# Pairing with a Charged Strand and Capping a Greasy Ledge

## The site

The target was disease resistance protein rga4 from Fagales, possibly one domain of it. The site posed two chemical problems side by side. From Arg2 to Arg9 the target offered a strand whose backbone could pair with another strand, but whose side chains mixed positive charge (Arg2, Arg4, Arg9), one negative charge (Glu5) and greasy groups (Leu3, Leu6, Phe7, Val8). Next to it lay an uncharged ledge built from Leu11, Pro12 and Trp20, with polar Gln13 at its edge. A binder had to satisfy the strand's hydrogen bonds, match its charges and cover the ledge all at once.

Target sequence: MRLRELFVRRLPQLESLPKWLKGSANTLQFLRITDCENLAVLPEWLSDLSSLRKLQISDCRKLSSLPEAMDQLTALRELEIAYCPELRRNCEQEVGKDWGKMVKFTFRD

The starting binder, a 92-residue minibinder, laid its own first strand (Glu18 to Ser25) along the target strand and set its fourth helix (Ser75 to Ser90) over the ledge. A loop carrying Lys15 joined the two regions near the target's Arg10.

Starting binder sequence: GVREEILEEVPKLFKGPEIYMRFESGGISRDYPFPLTAKDVLNYVDEFEEEYPDEFSSIVSSSKSSKEAAKKILSVVEALILEKLHEKYSSQ

Folding the sequences together gives this model.
């Protein structure tokens, strides 16, 4: 059986994505992470998740950046960020990045 | 005892993570909602103690209180929980 969807809510020890998730790079389509108070970074290998269609991140107050190679997620159709104030501030301040290139990239507060 | 005091503290610190996994193979799909409870976390603590007794004992002996030991044990258990669920249910 191959992992297709992973939703995680309120897991304090989730400080980054676990490396075993790389084994699902060709099958994982939907990743939702909500209220993970210590999630600070997304790893650069996130771009290897070639089947990922939806990425939703909400209420991750320590999350400060996205990986540089997000444009390599060619299957990605929805990127939703909600209630992640550090990430929103940093993305609004970044010179030379056009977050609007992402299909359905949204911020919600 | 000390162990019982630690096990009483763990549920007070547990935030109740919710995990959902959907698996697919050959057009067959299975989904697993995991609304983890305090009882579930105590079972994972027992598993941690059984699998890594020296690490468990080291946390207990190096901690100044049962609450401090419970925090450290819960941190280890929570760091393992996604992998344990994935391993268990990917083979179902």
């Amino acid at each position: 059986m191959r992992l297709r969807e992973l939703f995680v809510r309120r897991l304090p020890q989730l400080e980054s994505l676990p490396k075993w998730l790389k084994g699902s790079a060709n099958t994982l389509q939907f990743l939702r992470i909500t209220d993970c108070e210590n999630l600070a970074v997304l790893p650069e290998w996130l771009s290897d998740l070639s089947s990922l269609r939806k990425l939703q991140i909400s209420d991750c107050r320590k999350l400060s950046s996205l990986p540089e190679a997000m444009d390599q997620l060619t299957a990605l159709r929805e990127l939703e960020i909600a209630y992640c104030p550090e990430l929103r501030r940093n993305c609004e301040q970044e010179v030379g990045k056009d977050w609007g290139k992402m299909v359905k990239f949204t911020f919600r507060d | 005892g000390v162990r019982e005091e630690i096990l009483e503290e763990v549920p007070k610190l547990f935030k109740g993570p919710e995990i959902y996994m959907r698996f697919e193979s050959g057009g067959i799909s299975r989904d697993y909602p995991f609304p983890l409870t305090a009882k579930d976390v105590l079972n994972y603590v027992d598993e941690f103690e059984e699998e890594y007794p020296d690490e468990f004992s080291s946390i207990v002996s190096s901690s100044k209180s049962s609450k401090e030991a419970a925090k450290k044990i819960l941190s280890v258990v929570e760091a393992l929980i996604l992998e344990k669920l994935h391993e268990k249910y990917s083979s179902q």

Everything here is computed, not measured: the structures are models, and each change in binding reflects how favorably a structure prediction model judged that variant's interface. Whether any of these designs really binds is unknown. Each mutant was built on the incumbent, the best design so far, and replaced it only if it was predicted to bind better.

## The paired strands and the neighboring loop

The first mutant carried Y20E + M21L + R22H, all on the binder's first strand. Judged against the incumbent, the trio was predicted to confer diminished binding to the target, so the starting design stayed. Tyr20 had paired through its backbone with the target's Phe7 and packed against it, and Glu20 still did both. Leu21 kept Met21's contact with the target's Leu3 but lost the one with Leu6. His22 kept the backbone bonds to Arg4 and Glu5, but Arg22's salt bridge with Glu5 was gone. Losing that charge pair probably contributed.

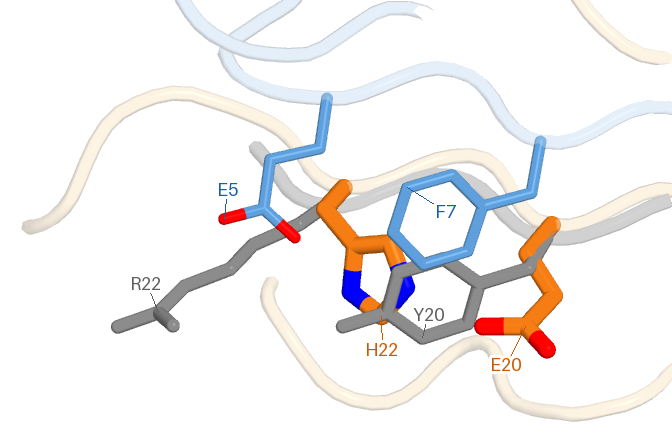
Close-up of Y20E and R22H on the binder, with the target's Glu5 and Phe7; the old side chains are gray, the new ones orange and the target's residues blue. Here and below, any dashes link polar atoms that lie close in one sampled model; the text counts only contacts that most of the models share.

The second mutant combined K15E + Y20K + E24D. Carrying them, the binder was, in relation to the incumbent, impaired in predicted binding, and it was set aside. Lys15, in the loop, had packed on the target's Arg10 and Pro12 and formed a salt bridge with Glu37. Glu15 kept only its backbone bond to Arg10. Lys20 and Asp24 preserved the contacts of the residues they replaced, including the salt bridge from position 24 to the target's Arg4. On helix 4, Leu82 lost Trp20 and His86 lost Leu3. A likely factor was the negative charge placed at position 15, where the partner, Glu37, is also negative.

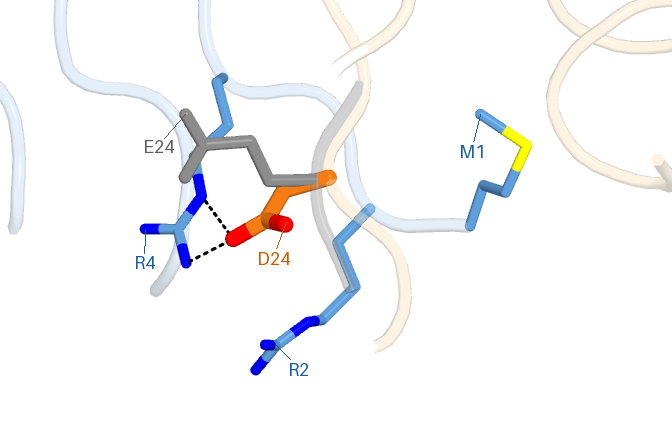
Close-up of E24D on the binder, with the target's Met1, Arg2 and Arg4.

## The strand's end and helix 4

The next mutant paired a change at the end of the strand with two on helix 4: S25V + E78Y + E83W. Set against the incumbent, this variant was predicted to be a much weaker binder of the target, and the incumbent stood. Ser25 had packed on the target's Met1, Glu78 on Leu11, Pro12 and Gln13, and Glu83 on Trp20. The model could not place the mutant dependably, so its new contacts cannot be read. Three larger side chains may simply have been too bulky for a close-fitting surface.

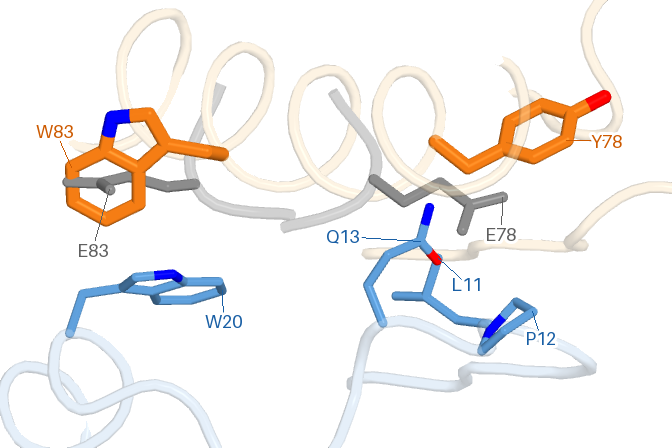
Close-up of E78Y and E83W on the binder, with the target's Leu11, Pro12, Gln13 and Trp20.

S25W + L82F came next. Judged against the incumbent, the pair was predicted to confer sharply diminished binding, and it was not kept. Leu82 had sat at the heart of the ledge, touching the target's Val8, Leu11 and Trp20, while Ser25 had again been the small neighbor of Met1. No trustworthy arrangement emerged for the mutant. Both replacements were greasy but larger, so size is a more plausible culprit than polarity, though the two mutations cannot be separated.

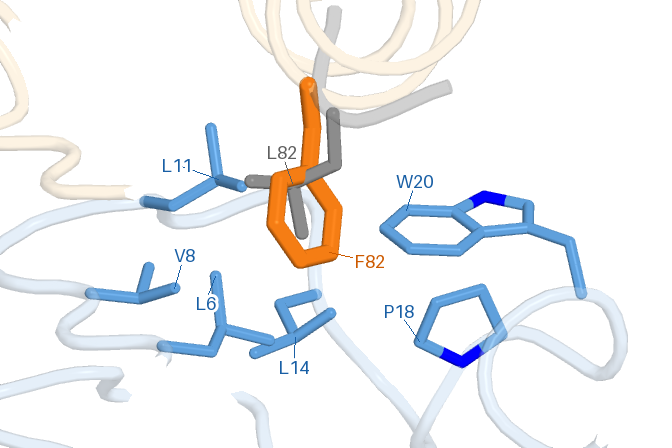
Close-up of L82F on the binder, with the target's Leu6, Val8, Leu11, Leu14, Pro18 and Trp20.

The fifth mutant joined I19N on the strand to E78M on the helix. Carrying both, the binder was, in relation to the incumbent, severely impaired in predicted binding, and the incumbent was retained. Ile19 had made only marginal contact with the target's Leu6 and Phe7, whereas Glu78 had packed on Leu11, Pro12 and Gln13. The mutant's pose was too uncertain to interpret. Asn19 put a polar group near greasy residues, which may have cost something, but E78M could equally have been responsible.

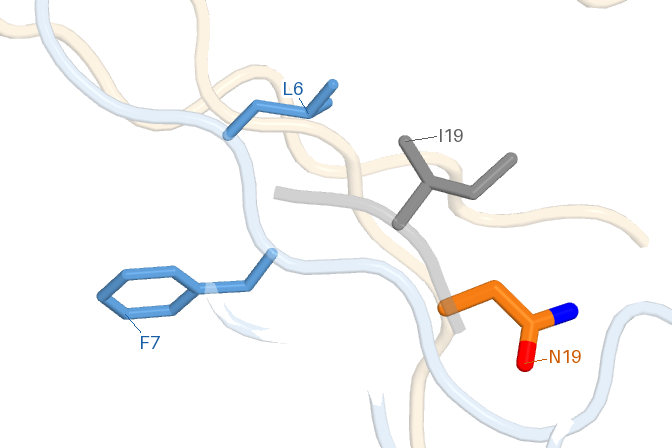
Close-up of I19N on the binder, laid onto the earlier design's pose, with the target's Leu6 and Phe7.

E78T + S90F altered the helix near its two ends. Set against the incumbent, the variant was predicted to be a far weaker binder of the target, and it was dropped. Thr78 is shorter than Glu78 and carries no charge, so it probably could not cover Leu11, Pro12 and Gln13 as fully. Ser90 had joined its backbone to that of the target's Met1, a bond that bulky Phe90 may have disturbed. The prediction gave no reliable pose from which to check either idea.

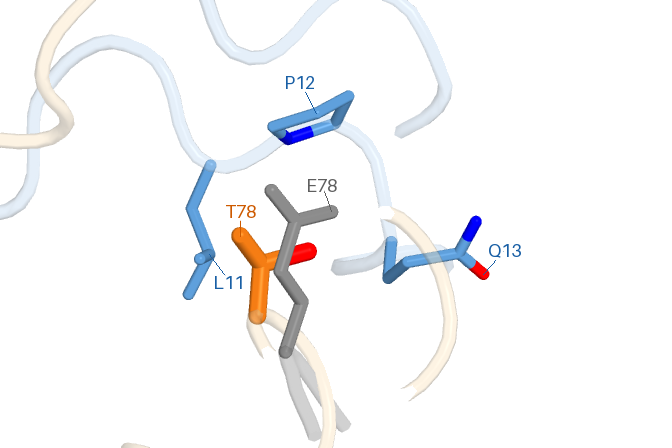
Close-up of E78T on the binder, with the target's Leu11, Pro12 and Gln13.

F23L + H86L then replaced two aromatic side chains with leucine, one on the strand and one on the helix. Judged against the incumbent, the pair was predicted to confer greatly diminished binding, leaving the incumbent in place. Phe23 had packed on the target's Met1, Arg2 and Leu3, and His86 on Leu3 and Trp20. The mutant's placement was left unresolved. Leucine is greasy but lacks an aromatic ring's flat, broad face, which may matter where both residues reach Leu3.

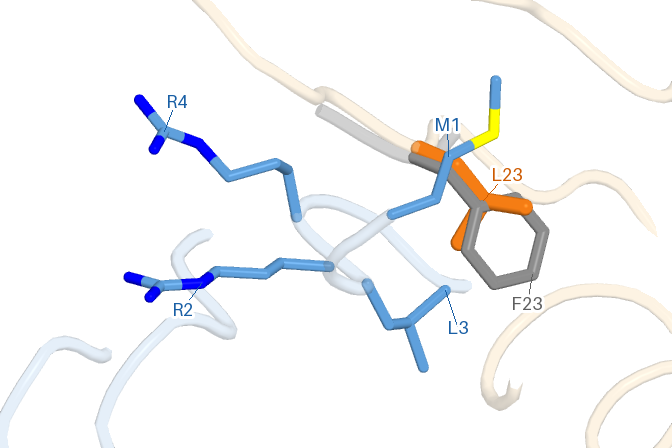
Close-up of F23L on the binder, with the target's Met1, Arg2, Leu3 and Arg4.

## The charged partners of loop and strand

The eighth mutant, K15Q + R30I, removed a positive charge from the loop and another from the second strand. Carrying both, the binder was, in relation to the incumbent, impaired in predicted binding, and it went no further. Gln15 made only fleeting contact with the target's Arg10, Pro12 and Glu37, losing Lys15's salt bridge to Glu37 and its backbone bond to Arg10. Ile30 no longer held Arg30's place against Met1. The missing charge at position 15 offers a reasonable partial explanation.

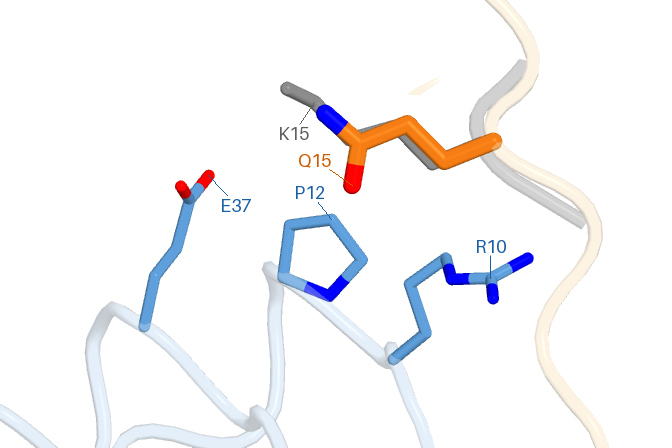
Close-up of K15Q on the binder, with the target's Arg10, Pro12 and Glu37.

E18R + E24D changed both glutamates that faced arginines across the paired strands. Set against the incumbent, the variant was predicted to be a weaker binder of the target, so the incumbent remained. Glu18 had formed a salt bridge with the target's Arg9. Arg18 kept the backbone pairing but brought a like charge close to Arg9 and Arg10, probably a source of repulsion. Asp24 kept its backbone bond to Arg2 yet lost the salt bridge to Arg4 that it had held in the second mutant. Lys15's packing on Arg10 and Arg30's on Met1 also disappeared.

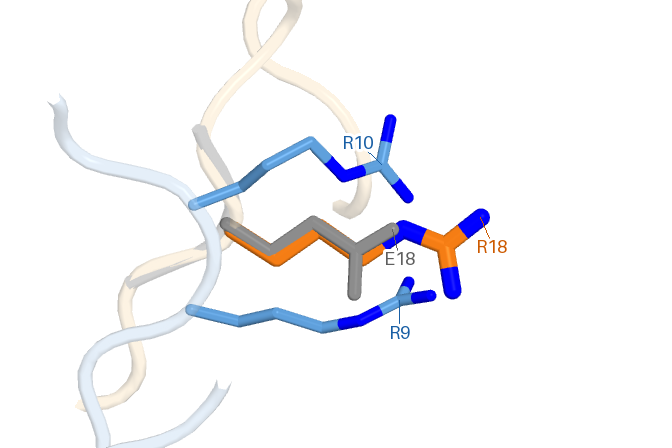
Close-up of E18R on the binder, with the target's Arg9 and Arg10.

## Helix 4 and its neighbors on the strand

L82Y + E83G struck adjacent helix positions. Judged against the incumbent, the pair was predicted to confer markedly diminished binding, and it was discarded. Leu82 had covered Val8, Leu11 and Trp20 on the target, and Glu83 had packed on Trp20. The model found no dependable arrangement for the replacements. Tyr82 is larger and more polar than leucine, while Gly83 has no side chain to lay against Trp20; either could have hurt.

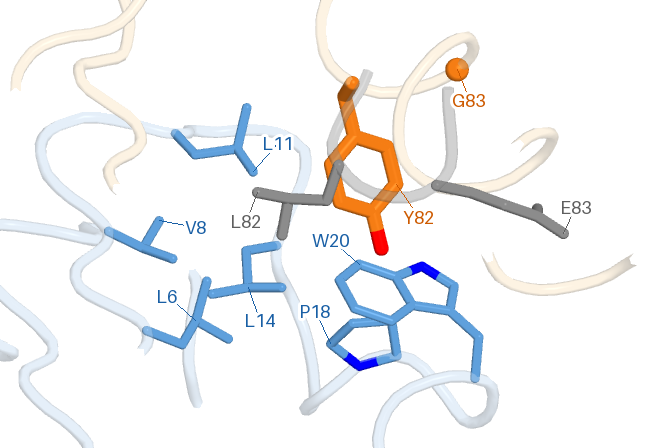
Close-up of L82Y and E83G on the binder, with the target's Leu6, Val8, Leu11, Leu14, Pro18 and Trp20.

The eleventh mutant was M21L + S75R + A79L. Carrying these, the binder was, in relation to the incumbent, impaired in predicted binding, and the incumbent held. Leu21 this time touched both Leu3 and Leu6, just as Met21 had. Arg75 still packed on the target's Gln13 but lost Ser75's hydrogen bond to it, and Leu79 gained packing there. Farther off, Lys15 lost its salt bridge with Glu37. The lost polar contacts may have outweighed the added packing.

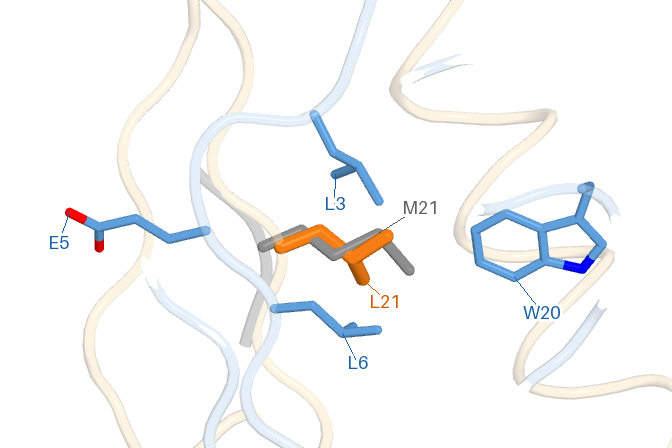
Close-up of M21L on the binder, with the target's Leu3, Glu5, Leu6 and Trp20.

F23Q + E24D + H86E followed. Set against the incumbent, the variant was predicted to be a much weaker binder of the target, and it was abandoned. The residues replaced were Phe23, packed on Met1, Arg2 and Leu3; Glu24, bridged to Arg4; and His86, packed on Leu3 and Trp20. The mutant's pose was not reliable enough to show what took their place. Polar Gln23 and charged Glu86 were probably poor substitutes for aromatic rings beside Leu3.

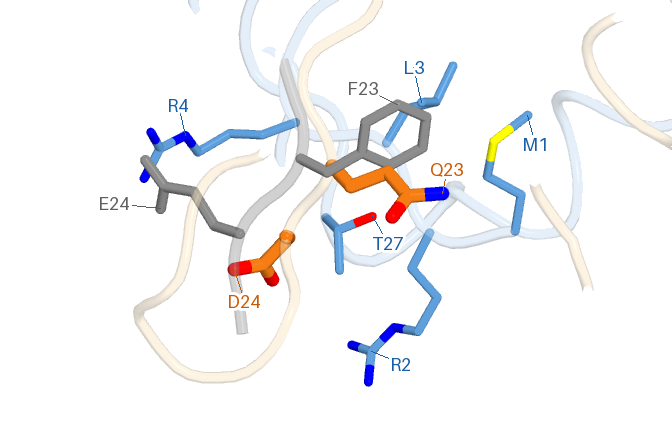
Close-up of F23Q and E24D on the binder, with the target's Met1, Arg2, Leu3, Arg4 and Thr27.

Y20W + R22L + A79L returned to the middle of the strand and the helix. Judged against the incumbent, the trio was predicted to confer severely diminished binding, and the starting design still led. Tyr20 had packed on the target's Phe7, Arg22 had bridged to Glu5, and Ala79 had only grazed Gln13. The new contacts could not be resolved. Leu22 cannot pair with Glu5's charge, which is one likely cost among three changes.

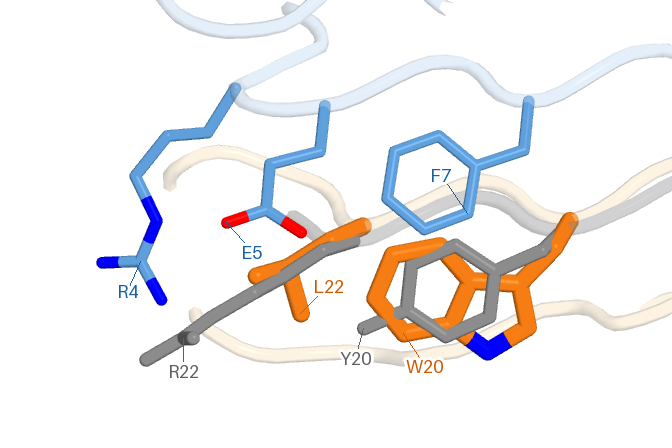
Close-up of Y20W and R22L on the binder, with the target's Arg4, Glu5 and Phe7.

## Gln13 and the binder's own framework

The next mutant, P11V + E55L + S75N, changed two positions away from the target, on helices 1 and 3, and one facing it on helix 4. Carrying the trio, the binder was, in relation to the incumbent, improved in predicted binding, and it became the new incumbent. Neither Val11 nor Leu55 touched the target, as was true of the residues before them. Asn75 kept both the hydrogen bond to Gln13 and the packing on it. Pro17 additionally packed on the target's Arg10. These contacts do not account for the gain.

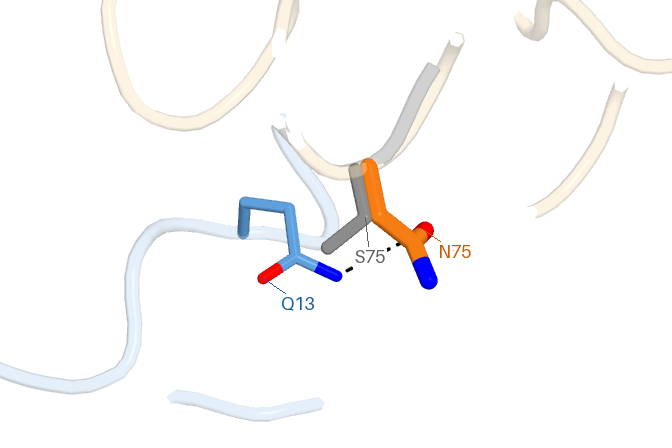
Close-up of S75N on the binder, with the target's Gln13.

V11P + N75S restored two of the original residues while leaving Leu55 in place. Set against the new incumbent, the variant was predicted to be a weaker binder of the target, so Val11 and Asn75 stayed. Ser75 kept the hydrogen bond to Gln13 but not the packing, perhaps because serine is smaller. Pro17 lost Arg10, while Ile81 gained Leu11. The result favored Val11 and Asn75 as a pair, without dividing credit between them or testing Leu55.

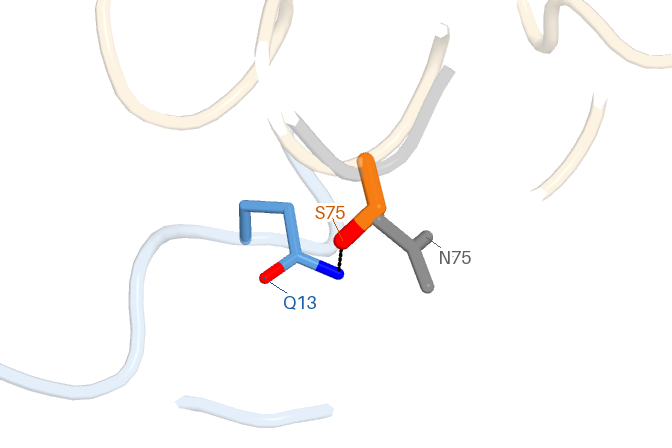
Close-up of N75S on the binder, with the target's Gln13.

## The Met1 corner

S25G + P35K altered the end of the first strand and a position on the second that did not meet the target. Judged against the incumbent, the pair was predicted to confer improved binding, and it was carried forward. Gly25 only grazed Met1, but Ile28 now packed there, and Lys71 and Leu74 of helix 4 reached Gln13. In exchange, Lys15 and Gly16 lost their backbone bonds to Arg10, and Asn75 now bonded to Gln13's backbone. The smaller residue at position 25 may have let neighbors settle closer, though Lys35's share is unknown.

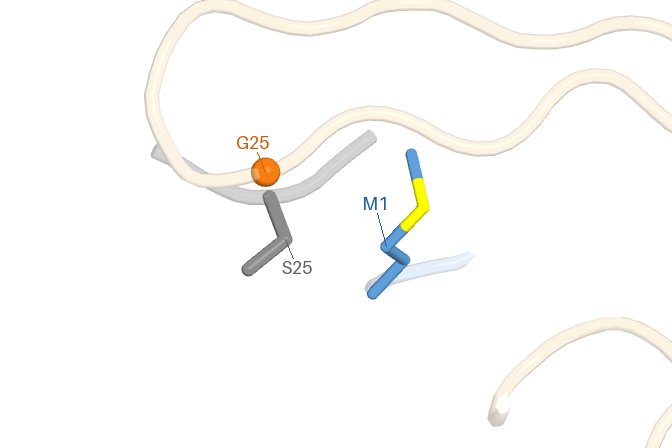
Close-up of S25G on the binder, with the target's Met1.

## Helix 4 and the loop

N75Q + L82Q put glutamine at two helix positions. Carrying both, the binder was, in relation to the incumbent, heavily impaired in predicted binding, and it was rejected. Asn75 had bonded to Gln13's backbone, and Leu82 had packed on the target's Leu11, Pro18 and Trp20. With no trustworthy pose, the new contacts stayed unknown. Placing a polar side chain in Leu82's greasy surroundings was a likely problem.

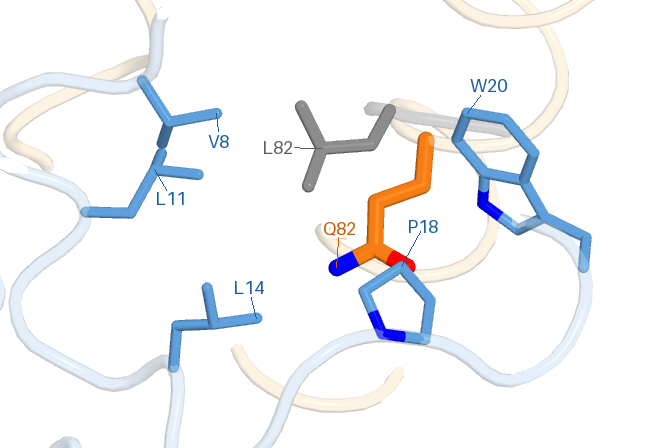
Close-up of L82Q on the binder, laid onto the earlier design's pose, with the target's Val8, Leu11, Leu14, Pro18 and Trp20.

K15Q + G25N + N75R spanned the loop, the strand's end and the helix. Set against the incumbent, the variant was predicted to be a weaker binder of the target, and the incumbent was kept. There were local gains: Gln15 packed on Arg10 as well as Pro12, Asn25 packed on Met1, and Arg75 formed a salt bridge with the target's Glu15. Yet Ile28 lost Met1, and Lys71 and Leu74 lost Gln13. The larger side chains at positions 25 and 75 may have displaced those neighbors.

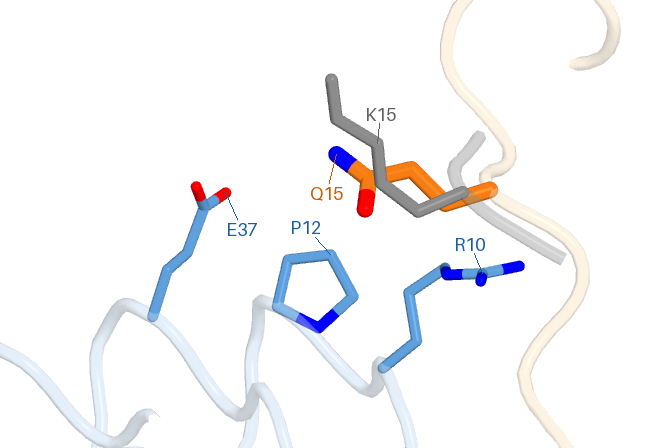
Close-up of K15Q on the binder, with the target's Arg10, Pro12 and Glu37.

## The final design

The best design overall was therefore the one carrying P11V + E55L + S75N + S25G + P35K, predicted to bind far better than the starting binder.

Final binder sequence: GVREEILEEVVKLFKGPEIYMRFEGGGISRDYPFKLTAKDVLNYVDEFEEEYPDLFSSIVSSSKSSKEAAKKILNVVEALILEKLHEKYSSQ

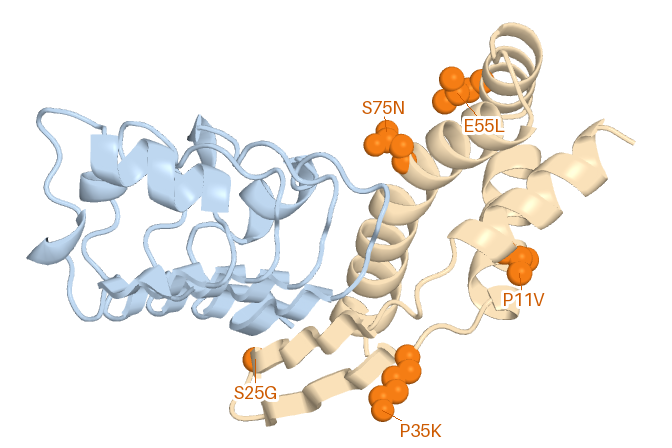
The whole final complex, with the target in pale blue, the binder in pale orange and the side chains that differ from the start as orange spheres.

## What this target wants from a binder

Along the strand, the predictions favor charges that complement the target's: glutamate at binder positions 18 and 24 for Arg9 and Arg4, and arginine at 22 for Glu5. Shortening Glu24 to aspartate always came with a loss, but never on its own. Tyr20 and Phe23 are best left aromatic and unchanged, since even tryptophan at 20 belonged to a losing set. Leucine at 21 remains unsettled, because its contacts varied and it always had company.

On helix 4, the ledge favors leucine at 82; phenylalanine, tyrosine and glutamine all appeared in strongly weakened mutants. Glu78, Glu83 and His86 also look worth keeping, as every replacement tried there came with a large predicted loss. At 75, facing Gln13, asparagine fared best, while serine, arginine and glutamine each accompanied a decline.

Near Met1, position 25 favors something very small: glycine was part of a gain, whereas valine, tryptophan and asparagine were part of losses. In the loop, lysine at 15 is the safer choice over glutamate or glutamine. Finally, positions that never touch the target deserve attention too, since both predicted gains included them. Almost every mutation here arrived in company, so these are preferences to test one at a time, first in the model and then at the bench.